# Nanobody mutations against a DUF3081 domain protein

The target is a DUF3081 domain-containing protein from Alteromonadales.

Target sequence: MQRLFWSEHVMKNELDVKQGLTVFNQVLSKGELQEGKYQWQGLTAWHDIDGYTCYLQHNQVLVTLMFHGKYATDYPNDDAWHQFMKKIKLVAQETSV

Starting nanobody, numbered sequentially along the chain: QVQLVESGGGLVQPGGSLRLSCAASGFNIIFYIMYWVRQAPGKGPEWLSHMGFDPNLKKYTDSVKGRFTISRDNAKNTLYLQMNSLKPDDTAVYYCVAESWLEEGEYYWGQGTQVTVSS

Predicted complex (target, then binder):
């Protein structure tokens, strides 16, 4: 079930936006650019032309990060979302050099 | 607790170079749009450059494009401005400014560092 209509108000509390932005930055800095999208550790990251709307994808889960801490999610089921959240947390804890 | 501290200003001859640093404490600059702003004597503030949390997207005003380079080191929580080919017209107090990407209306300003370009 797609949760776009349901999730914009509710999902803001479920995603740690700072953690999402941290992971987004890591994918951009460590990943390989392929056709306008960065790929790293099973994560895909890209942004709009001005850099204000940022996209982070893992498998069938898409998160859209918007200026001023807003976000939207699109995922097929709660298991996919749970795995995404575990992946984001793990990647955000990785030490940068 | 929250602080931006600029350094690296000073007296330099025309054609010279300086690198300004802005050390942030109490917050993480990756969640902020970071700006360099200067104010010359008798003038209003002038936006010079900024960068968001995408390190590959940097913007400059025309008067410094090609001479100044904005950069940051996230591990050191520090913003930089490399200033080359300095002119007397670059004489000003230079400020580091942080605008929250997450929360509208949240800004922090540094104390400023003086740059003087003179023979």
């Amino acid at each position: 079930m797609q949760r776009l209509f349901w999730s914009e108000h509710v999902m803001k509390n479920e995603l740690d936006v700072k953690q999402g932005l941290t992971v987004f930055n890591q994918v951009l800095s460590k990943g390989e650019l392929q056709e306008g999208k960065y790929q790293w550790q099973g994560l895909t990251a890209w942004h709009d032309i001005d850099g204000y709307t940022c996209y982070l994808q893992h498998n069938q889960v898409l998160v859209t990060l918007m200026f001023h801490g807003k976000y939207a999610t699109d995922y097929p089921n709660d298991d996919a979302w749970h795995q995404f959240m575990k992946k984001i947390k793990l990647v955000a804890q990785e030490t940068s050099v | 607790q929250v602080q931006l501290v600029e350094s690296g200003g000073g007296l330099v001859q025309p054609g010279g170079s300086l690198r300004l640093s802005c050390a942030a404490s109490g917050f993480n600059i990756i969640f902020y749009i970071m700006y360099w702003v200067r104010q010359a004597p008798g003038k209003g503030p002038e936006w010079l450059s900024h960068m968001g949390f995408d390190p590959n997207l940097k913007k400059y005003t025309d008067s410094v494009k090609g001479r100044f380079t904005i950069s940051r080191d996230n591990a050191k929580n520090t913003l930089y401005l490399q200033m080359n080919s300095l002119k007397p017209d670059d004489t000003a107090v230079y400020y580091c400014v942080a605008e929250s990407w997450l929360e509208e209306g949240e800004y922090y300003w540094g104390q400023g560092t003086q740059v003087t370009v003179s023979s």

All structures and binding outcomes here are predictions from a modelled interface, not measurements.

## CDR2 and its neighbouring loops

Design 1 mutates the binder's phenylalanine 53 to tryptophan, asparagine 56 to aspartate, leucine 57 to valine and glutamate 104 to proline, which per the model probably lowers affinity. In the starting design, Phe53 sits against target Leu21, Phe24 and Cys54, while Leu57 meets target Asp50 and Glu104 meets target His68. Tryptophan may be too bulky for that hydrophobic patch, but the variant has no reliable pose to check.

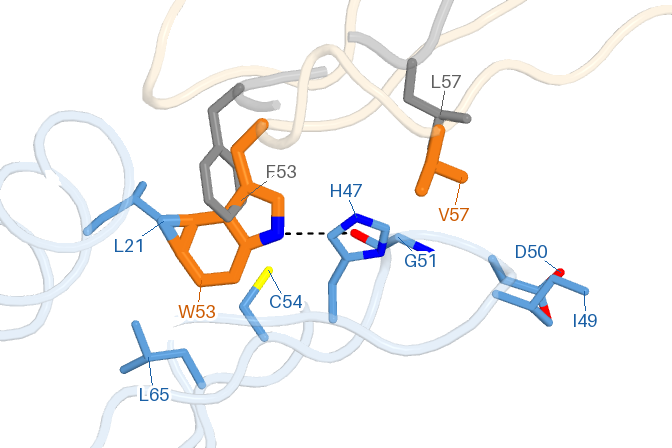
Phenylalanine 53 to tryptophan and leucine 57 to valine, with old side chains gray, new ones orange and target residues, including Leu21, Asp50 and Cys54, blue. Throughout, dashed lines are the polar contacts of just the one model drawn; only those that persist from model to model count as bonds in the text.

Design 2 takes isoleucine 33 to proline, phenylalanine 53 to serine and aspartate 54 to arginine. Predicted affinity is lower than for the running best, still the starting design. There, Ile33 touches target Tyr52 and Phe67, and Asp54 hydrogen-bonds to target His47. The new placement is uncertain, but serine gives up hydrophobic surface and arginine reverses a charge, and either could matter.

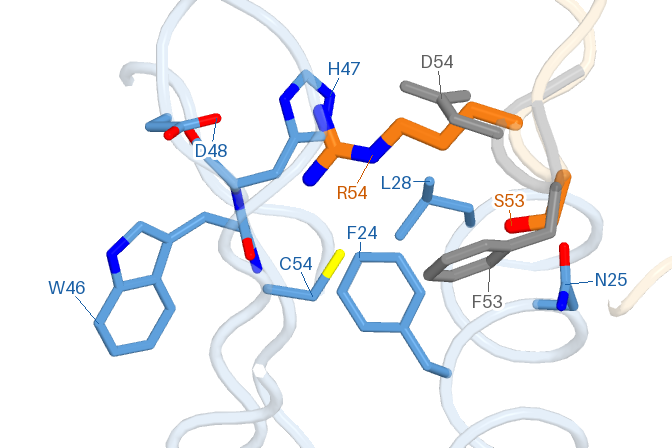
Phenylalanine 53 to serine and aspartate 54 to arginine, laid onto the earlier pose near target Phe24, Leu28 and His47.

Under design 3, with phenylalanine 31 to aspartate, isoleucine 33 to phenylalanine, aspartate 54 to leucine and tryptophan 101 to phenylalanine, binding is predicted to be disfavoured. Phe31 originally covers target Lys18 and Leu21, and Trp101 spans target Leu21, Leu65, Met66 and Phe67. No dependable complex emerges; a charge and a smaller ring plausibly cover this largely nonpolar surface less well.

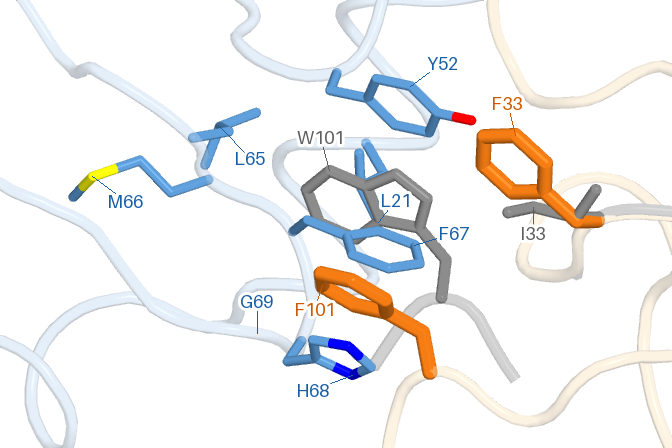
Tryptophan 101 and isoleucine 33, each to phenylalanine, laid onto the earlier pose near target Leu21, Tyr52 and Phe67.

Per the model, design 4, phenylalanine 53 to tryptophan with leucine 102 to glutamine, probably lowers affinity. Leu102 normally rests on target Val17 and Lys18, where a polar amide may be a poor substitute. As in design 1, Trp53 comes with an unresolved pose, though neither design isolates it.

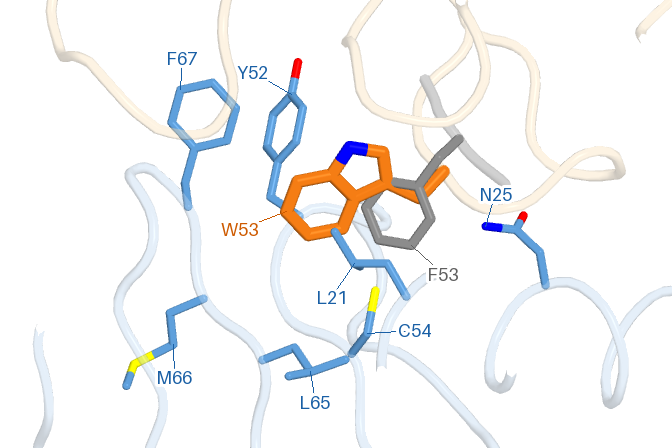
Phenylalanine 53 to tryptophan near target Leu21, Cys54 and Leu65.

## CDR1 and CDR3 along the target helix

For design 5, isoleucine 30 to leucine, phenylalanine 31 to proline and leucine 102 to lysine, computed affinity is lower than the running best's. The original residues line the target helix at Val17, Lys18, Leu21 and Thr22. Proline removes an aromatic face, and lysine could repel target Lys18, both inferences without a trustworthy structure.

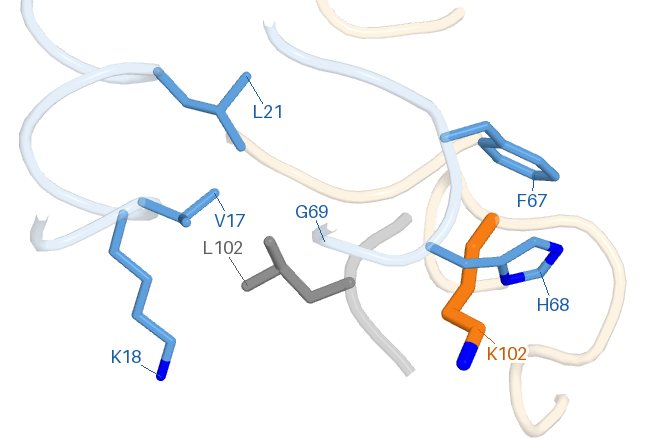
Leucine 102 to lysine, laid onto the earlier pose near target Val17, Lys18 and Leu21.

With phenylalanine 31 to histidine and glutamate 99 to tyrosine, design 6 is expected to interact less favourably. Glu99 only grazes target Phe67, so it has little contact to lose, while the more polar histidine may suit target Leu21 less than Phe31 does. The model cannot place this variant firmly, and either mutation could be responsible.

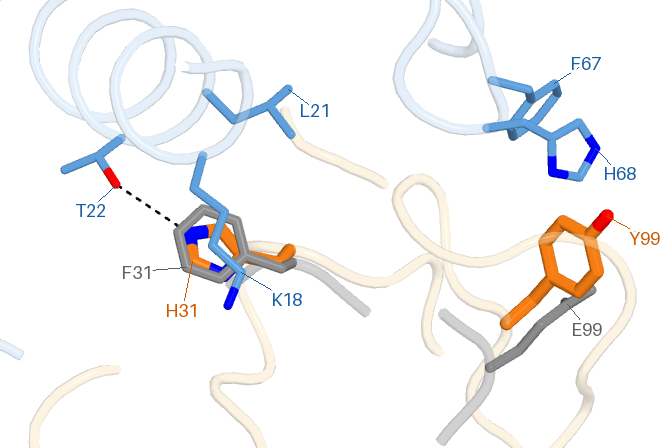
Phenylalanine 31 to histidine and glutamate 99 to tyrosine near target Lys18, Leu21 and Phe67.

Design 7, tryptophan 101 to methionine and leucine 102 to asparagine, probably weakens binding, per the model. Besides its side-chain packing, Trp101 makes a backbone-to-backbone hydrogen bond with target His68. Shrinking both neighbours may leave this stretch of CDR3 poorly anchored, consistent with the lack of a settled pose.

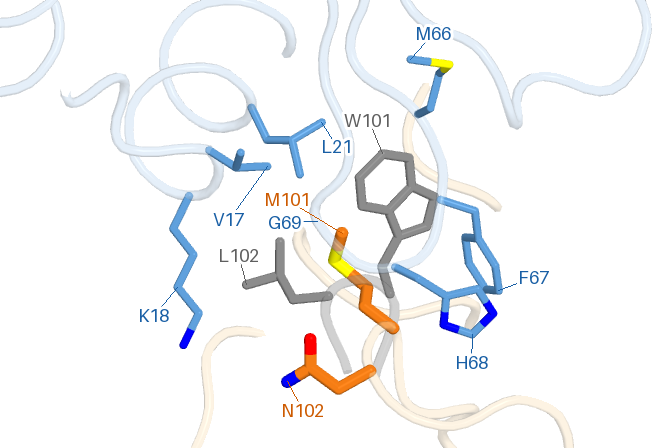
Tryptophan 101 to methionine and leucine 102 to asparagine near target Val17, Leu21 and His68.

## Around the target's Asp50 loop and Asn25

Design 8 changes isoleucine 30 to threonine and glycine 52 to methionine. Predicted affinity versus the running best is far higher. Position 30 shifts its contact from target Thr22 to Asn25. Gly52 had no steady partner, whereas Met52 lies against target Gly51 and Tyr52, plausibly filling empty space with a flexible nonpolar chain. Hydrogen bonds also appear from Asp54 to target Tyr38 and from Trp101 to the backbone of target Tyr52. The two mutations share the credit and carry forward.

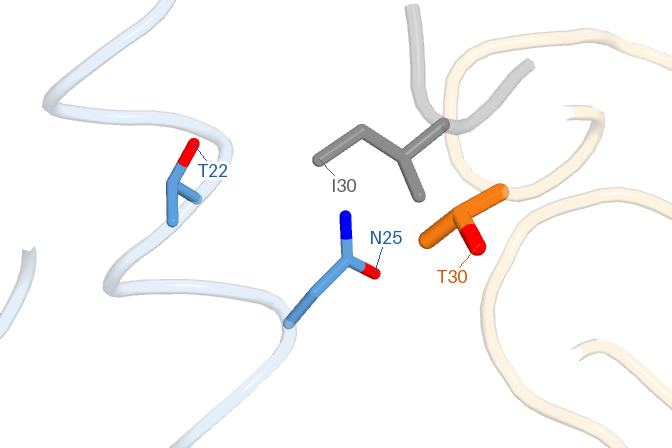
Isoleucine 30 to threonine beside target Thr22 and Asn25.

Under design 9, phenylalanine 31 to leucine, isoleucine 33 to proline, leucine 57 to tyrosine and lysine 59 to serine, binding is predicted to be strongly disfavoured. In the running best, Leu57 touches target Asp50 and Lys59 forms a salt bridge with it. Serine cannot supply that charge, and CDR1 packing may suffer too, although the new geometry is undetermined.

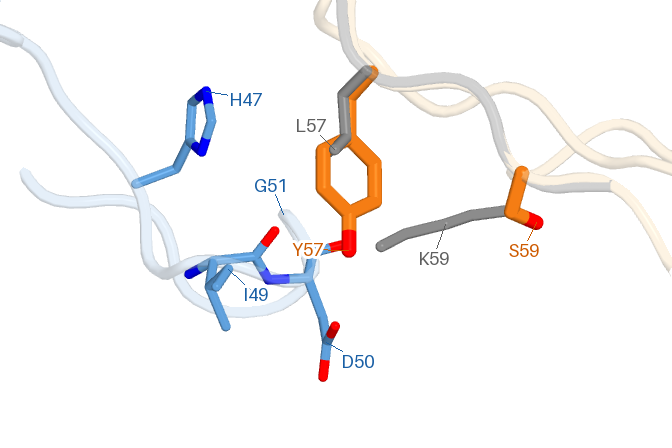
Leucine 57 to tyrosine and lysine 59 to serine, laid onto the earlier pose near target Ile49 and Asp50.

Design 10 takes threonine 30 to serine, phenylalanine 53 to tyrosine, aspartate 54 to tyrosine and asparagine 56 to aspartate, which per the model probably boosts affinity. Tyr54 spreads over target Phe24, Asn25, Leu28, His47 and Cys54 and hydrogen-bonds to the backbone of target Gly51. Asp56 takes over Asp54's hydrogen bonds to target Tyr38 and His47, while Tyr53 leaves target Cys54 and bonds through its backbone to target Asn25. The gains seem to outweigh losses at Ser30, Leu57 and Trp101, and this becomes the running best.

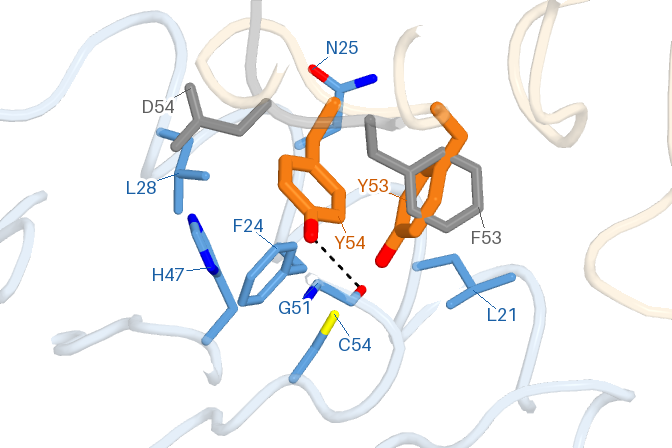
Aspartate 54 and phenylalanine 53, each to tyrosine, near target Phe24, Asn25 and His47, with the old binder laid onto the new pose.

Design 11 mutates serine 30 to threonine, tyrosine 53 to leucine and tyrosine 54 to aspartate. Modelled affinity is higher, making it the running best. The Thr30 backbone bonds to target Asn25, Asp54 bonds to target His47, and Phe31 gains target Thr22. Yet Leu53 keeps only target Leu21 and much of Tyr54's packing goes, so the contacts do not fully explain the gain. Relative to design 8, only Leu53 and Asp56 are new.

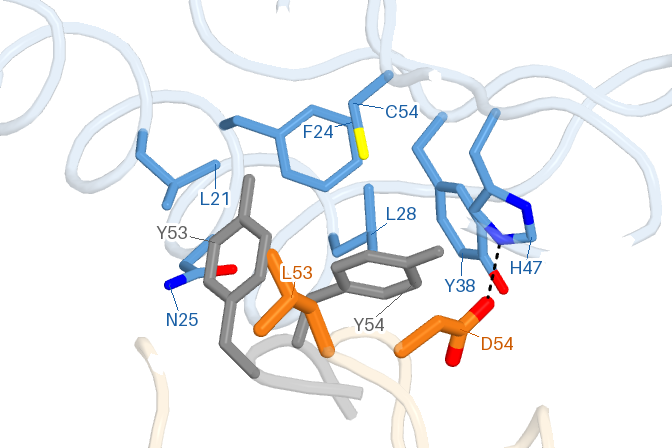
Tyrosine 54 to aspartate and tyrosine 53 to leucine near target Leu21, Leu28 and His47.

With aspartate 54 to glycine and glutamate 104 to glycine, design 12 is expected to bind less favourably. Gly54 only brushes target Asn25 and Leu28 and loses the bond to target His47, and Gly104 hardly reaches target His68. Asp56 picks up bonds to target Tyr38 and His47, but apparently cannot compensate, as CDR1 also sheds contacts with target Thr22, Asn25 and Tyr52.

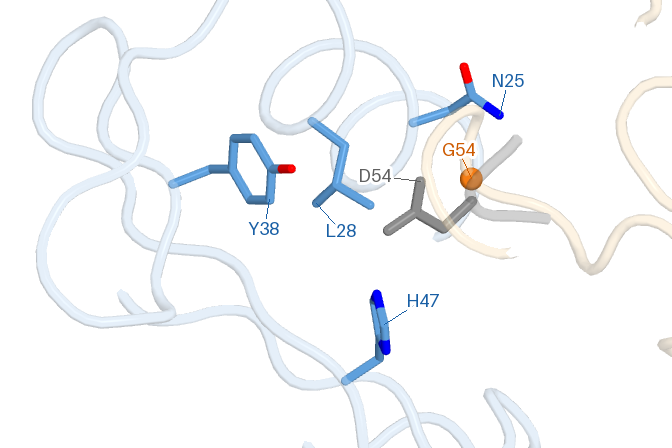
Aspartate 54 to glycine near target Leu28, Tyr38 and His47.

## The loops surrounding target Leu21

Per the model, design 13, phenylalanine 31 to leucine, leucine 53 to lysine, aspartate 54 to glutamate and leucine 57 to isoleucine, probably lowers affinity sharply. Lysine would put a charge where Leu53 meets target Leu21, and the longer glutamate might misalign the bond to target His47. With no convincing pose, both remain conjecture.

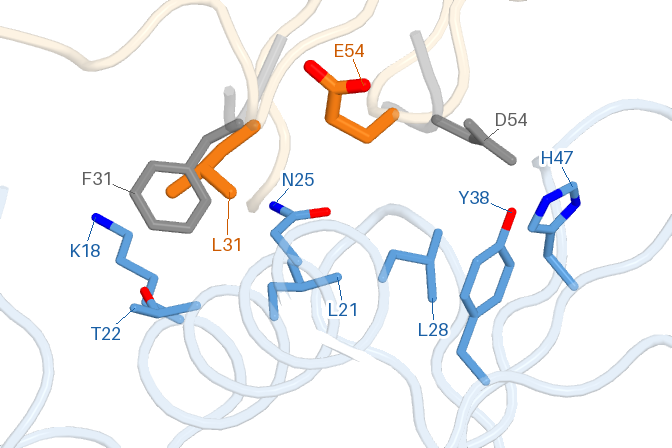
Phenylalanine 31 to leucine and aspartate 54 to glutamate near target Lys18, Leu21 and His47.

Design 14 carries threonine 30 to leucine, leucine 57 to methionine, tryptophan 101 to leucine and leucine 102 to glutamine. Predicted affinity versus the running best is far lower. In the running best, Trp101 also reaches target Tyr52 and Cys54 and bonds to the backbone of target Gly51. Leucine has neither that broad ring nor its NH donor, which may help explain why the variant finds no clear placement.

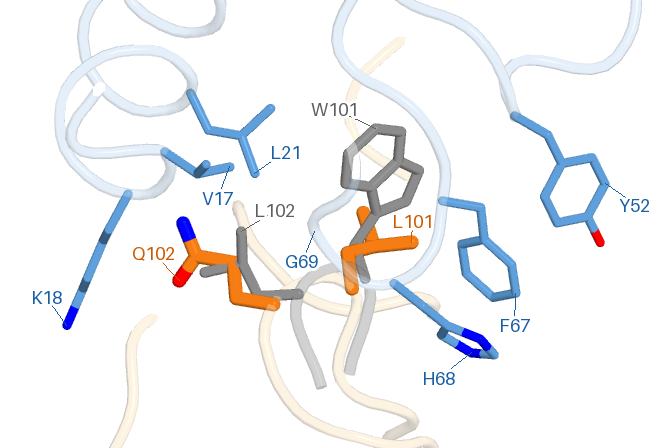
Tryptophan 101 to leucine and leucine 102 to glutamine, laid onto the earlier pose near target Val17, Leu21 and Tyr52.

Under design 15, methionine 52 to asparagine, leucine 53 to tryptophan, leucine 57 to valine and glutamate 103 to tyrosine, interaction is computed to be strongly disfavoured. Glu103 is peripheral, just skimming target His68. The shorter, polar asparagine may forfeit Met52's packing on target Gly51 and Tyr52, and Trp53 again accompanies an unreliable pose.

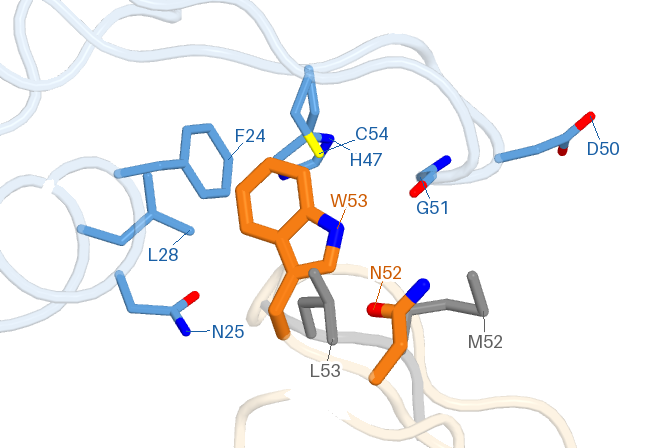
Leucine 53 to tryptophan and methionine 52 to asparagine, laid onto the earlier pose near target Phe24, Gly51 and Cys54.

Design 16 changes leucine 53 to isoleucine, aspartate 56 to isoleucine, serine 100 to aspartate and leucine 102 to isoleucine, which per the model probably lowers affinity greatly. Ile53 still meets target Leu21, and positions 56 and 100 stay marginal. Ile102 keeps the backbone bond to target Gly69 but loses target Val17, and Glu99 slips off target Phe67. These modest changes do not account for so large a drop.

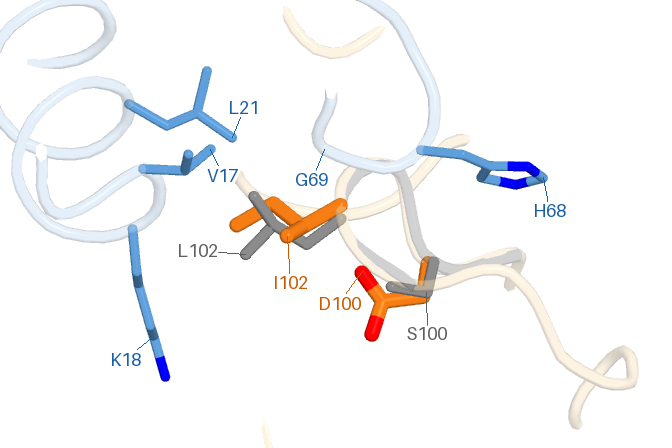
Leucine 102 to isoleucine and serine 100 to aspartate near target Val17, His68 and Gly69.

## The whole interface

The overall best is design 11, with a confidently modelled interface and far better predicted binding than the start. It carries isoleucine 30 to threonine, glycine 52 to methionine, phenylalanine 53 to leucine and asparagine 56 to aspartate.

Final sequence: QVQLVESGGGLVQPGGSLRLSCAASGFNITFYIMYWVRQAPGKGPEWLSHMMLDPDLKKYTDSVKGRFTISRDNAKNTLYLQMNSLKPDDTAVYYCVAESWLEEGEYYWGQGTQVTVSS

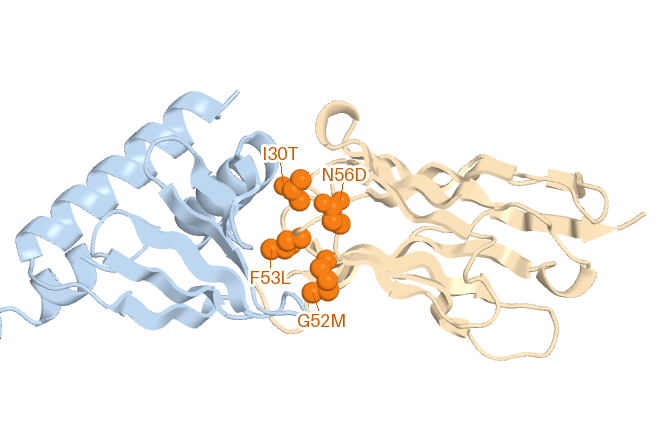
The final complex, with the target pale blue, the binder pale orange and side chains that differ from the start as orange spheres.

The predictions favour hydrophobic cover around target Leu21, supplied by the binder's aromatic Phe31 and Trp101 and by leucines at 53 and 102. They also favour nonpolar Ile33 and Met52 against target Tyr52. Polar contacts complete the site: the Thr30 backbone with target Asn25, Asp54 with target His47 and Lys59 with target Asp50. Tyrosines at binder positions 53 and 54 are also accommodated alongside Asp56.

The predictions disfavour designs that shrink Trp101, replace Phe31, make position 102 polar, put proline at 33, or put tryptophan, serine or lysine at 53. Because every design combines mutations, these preferences are patterns across designs rather than isolated effects.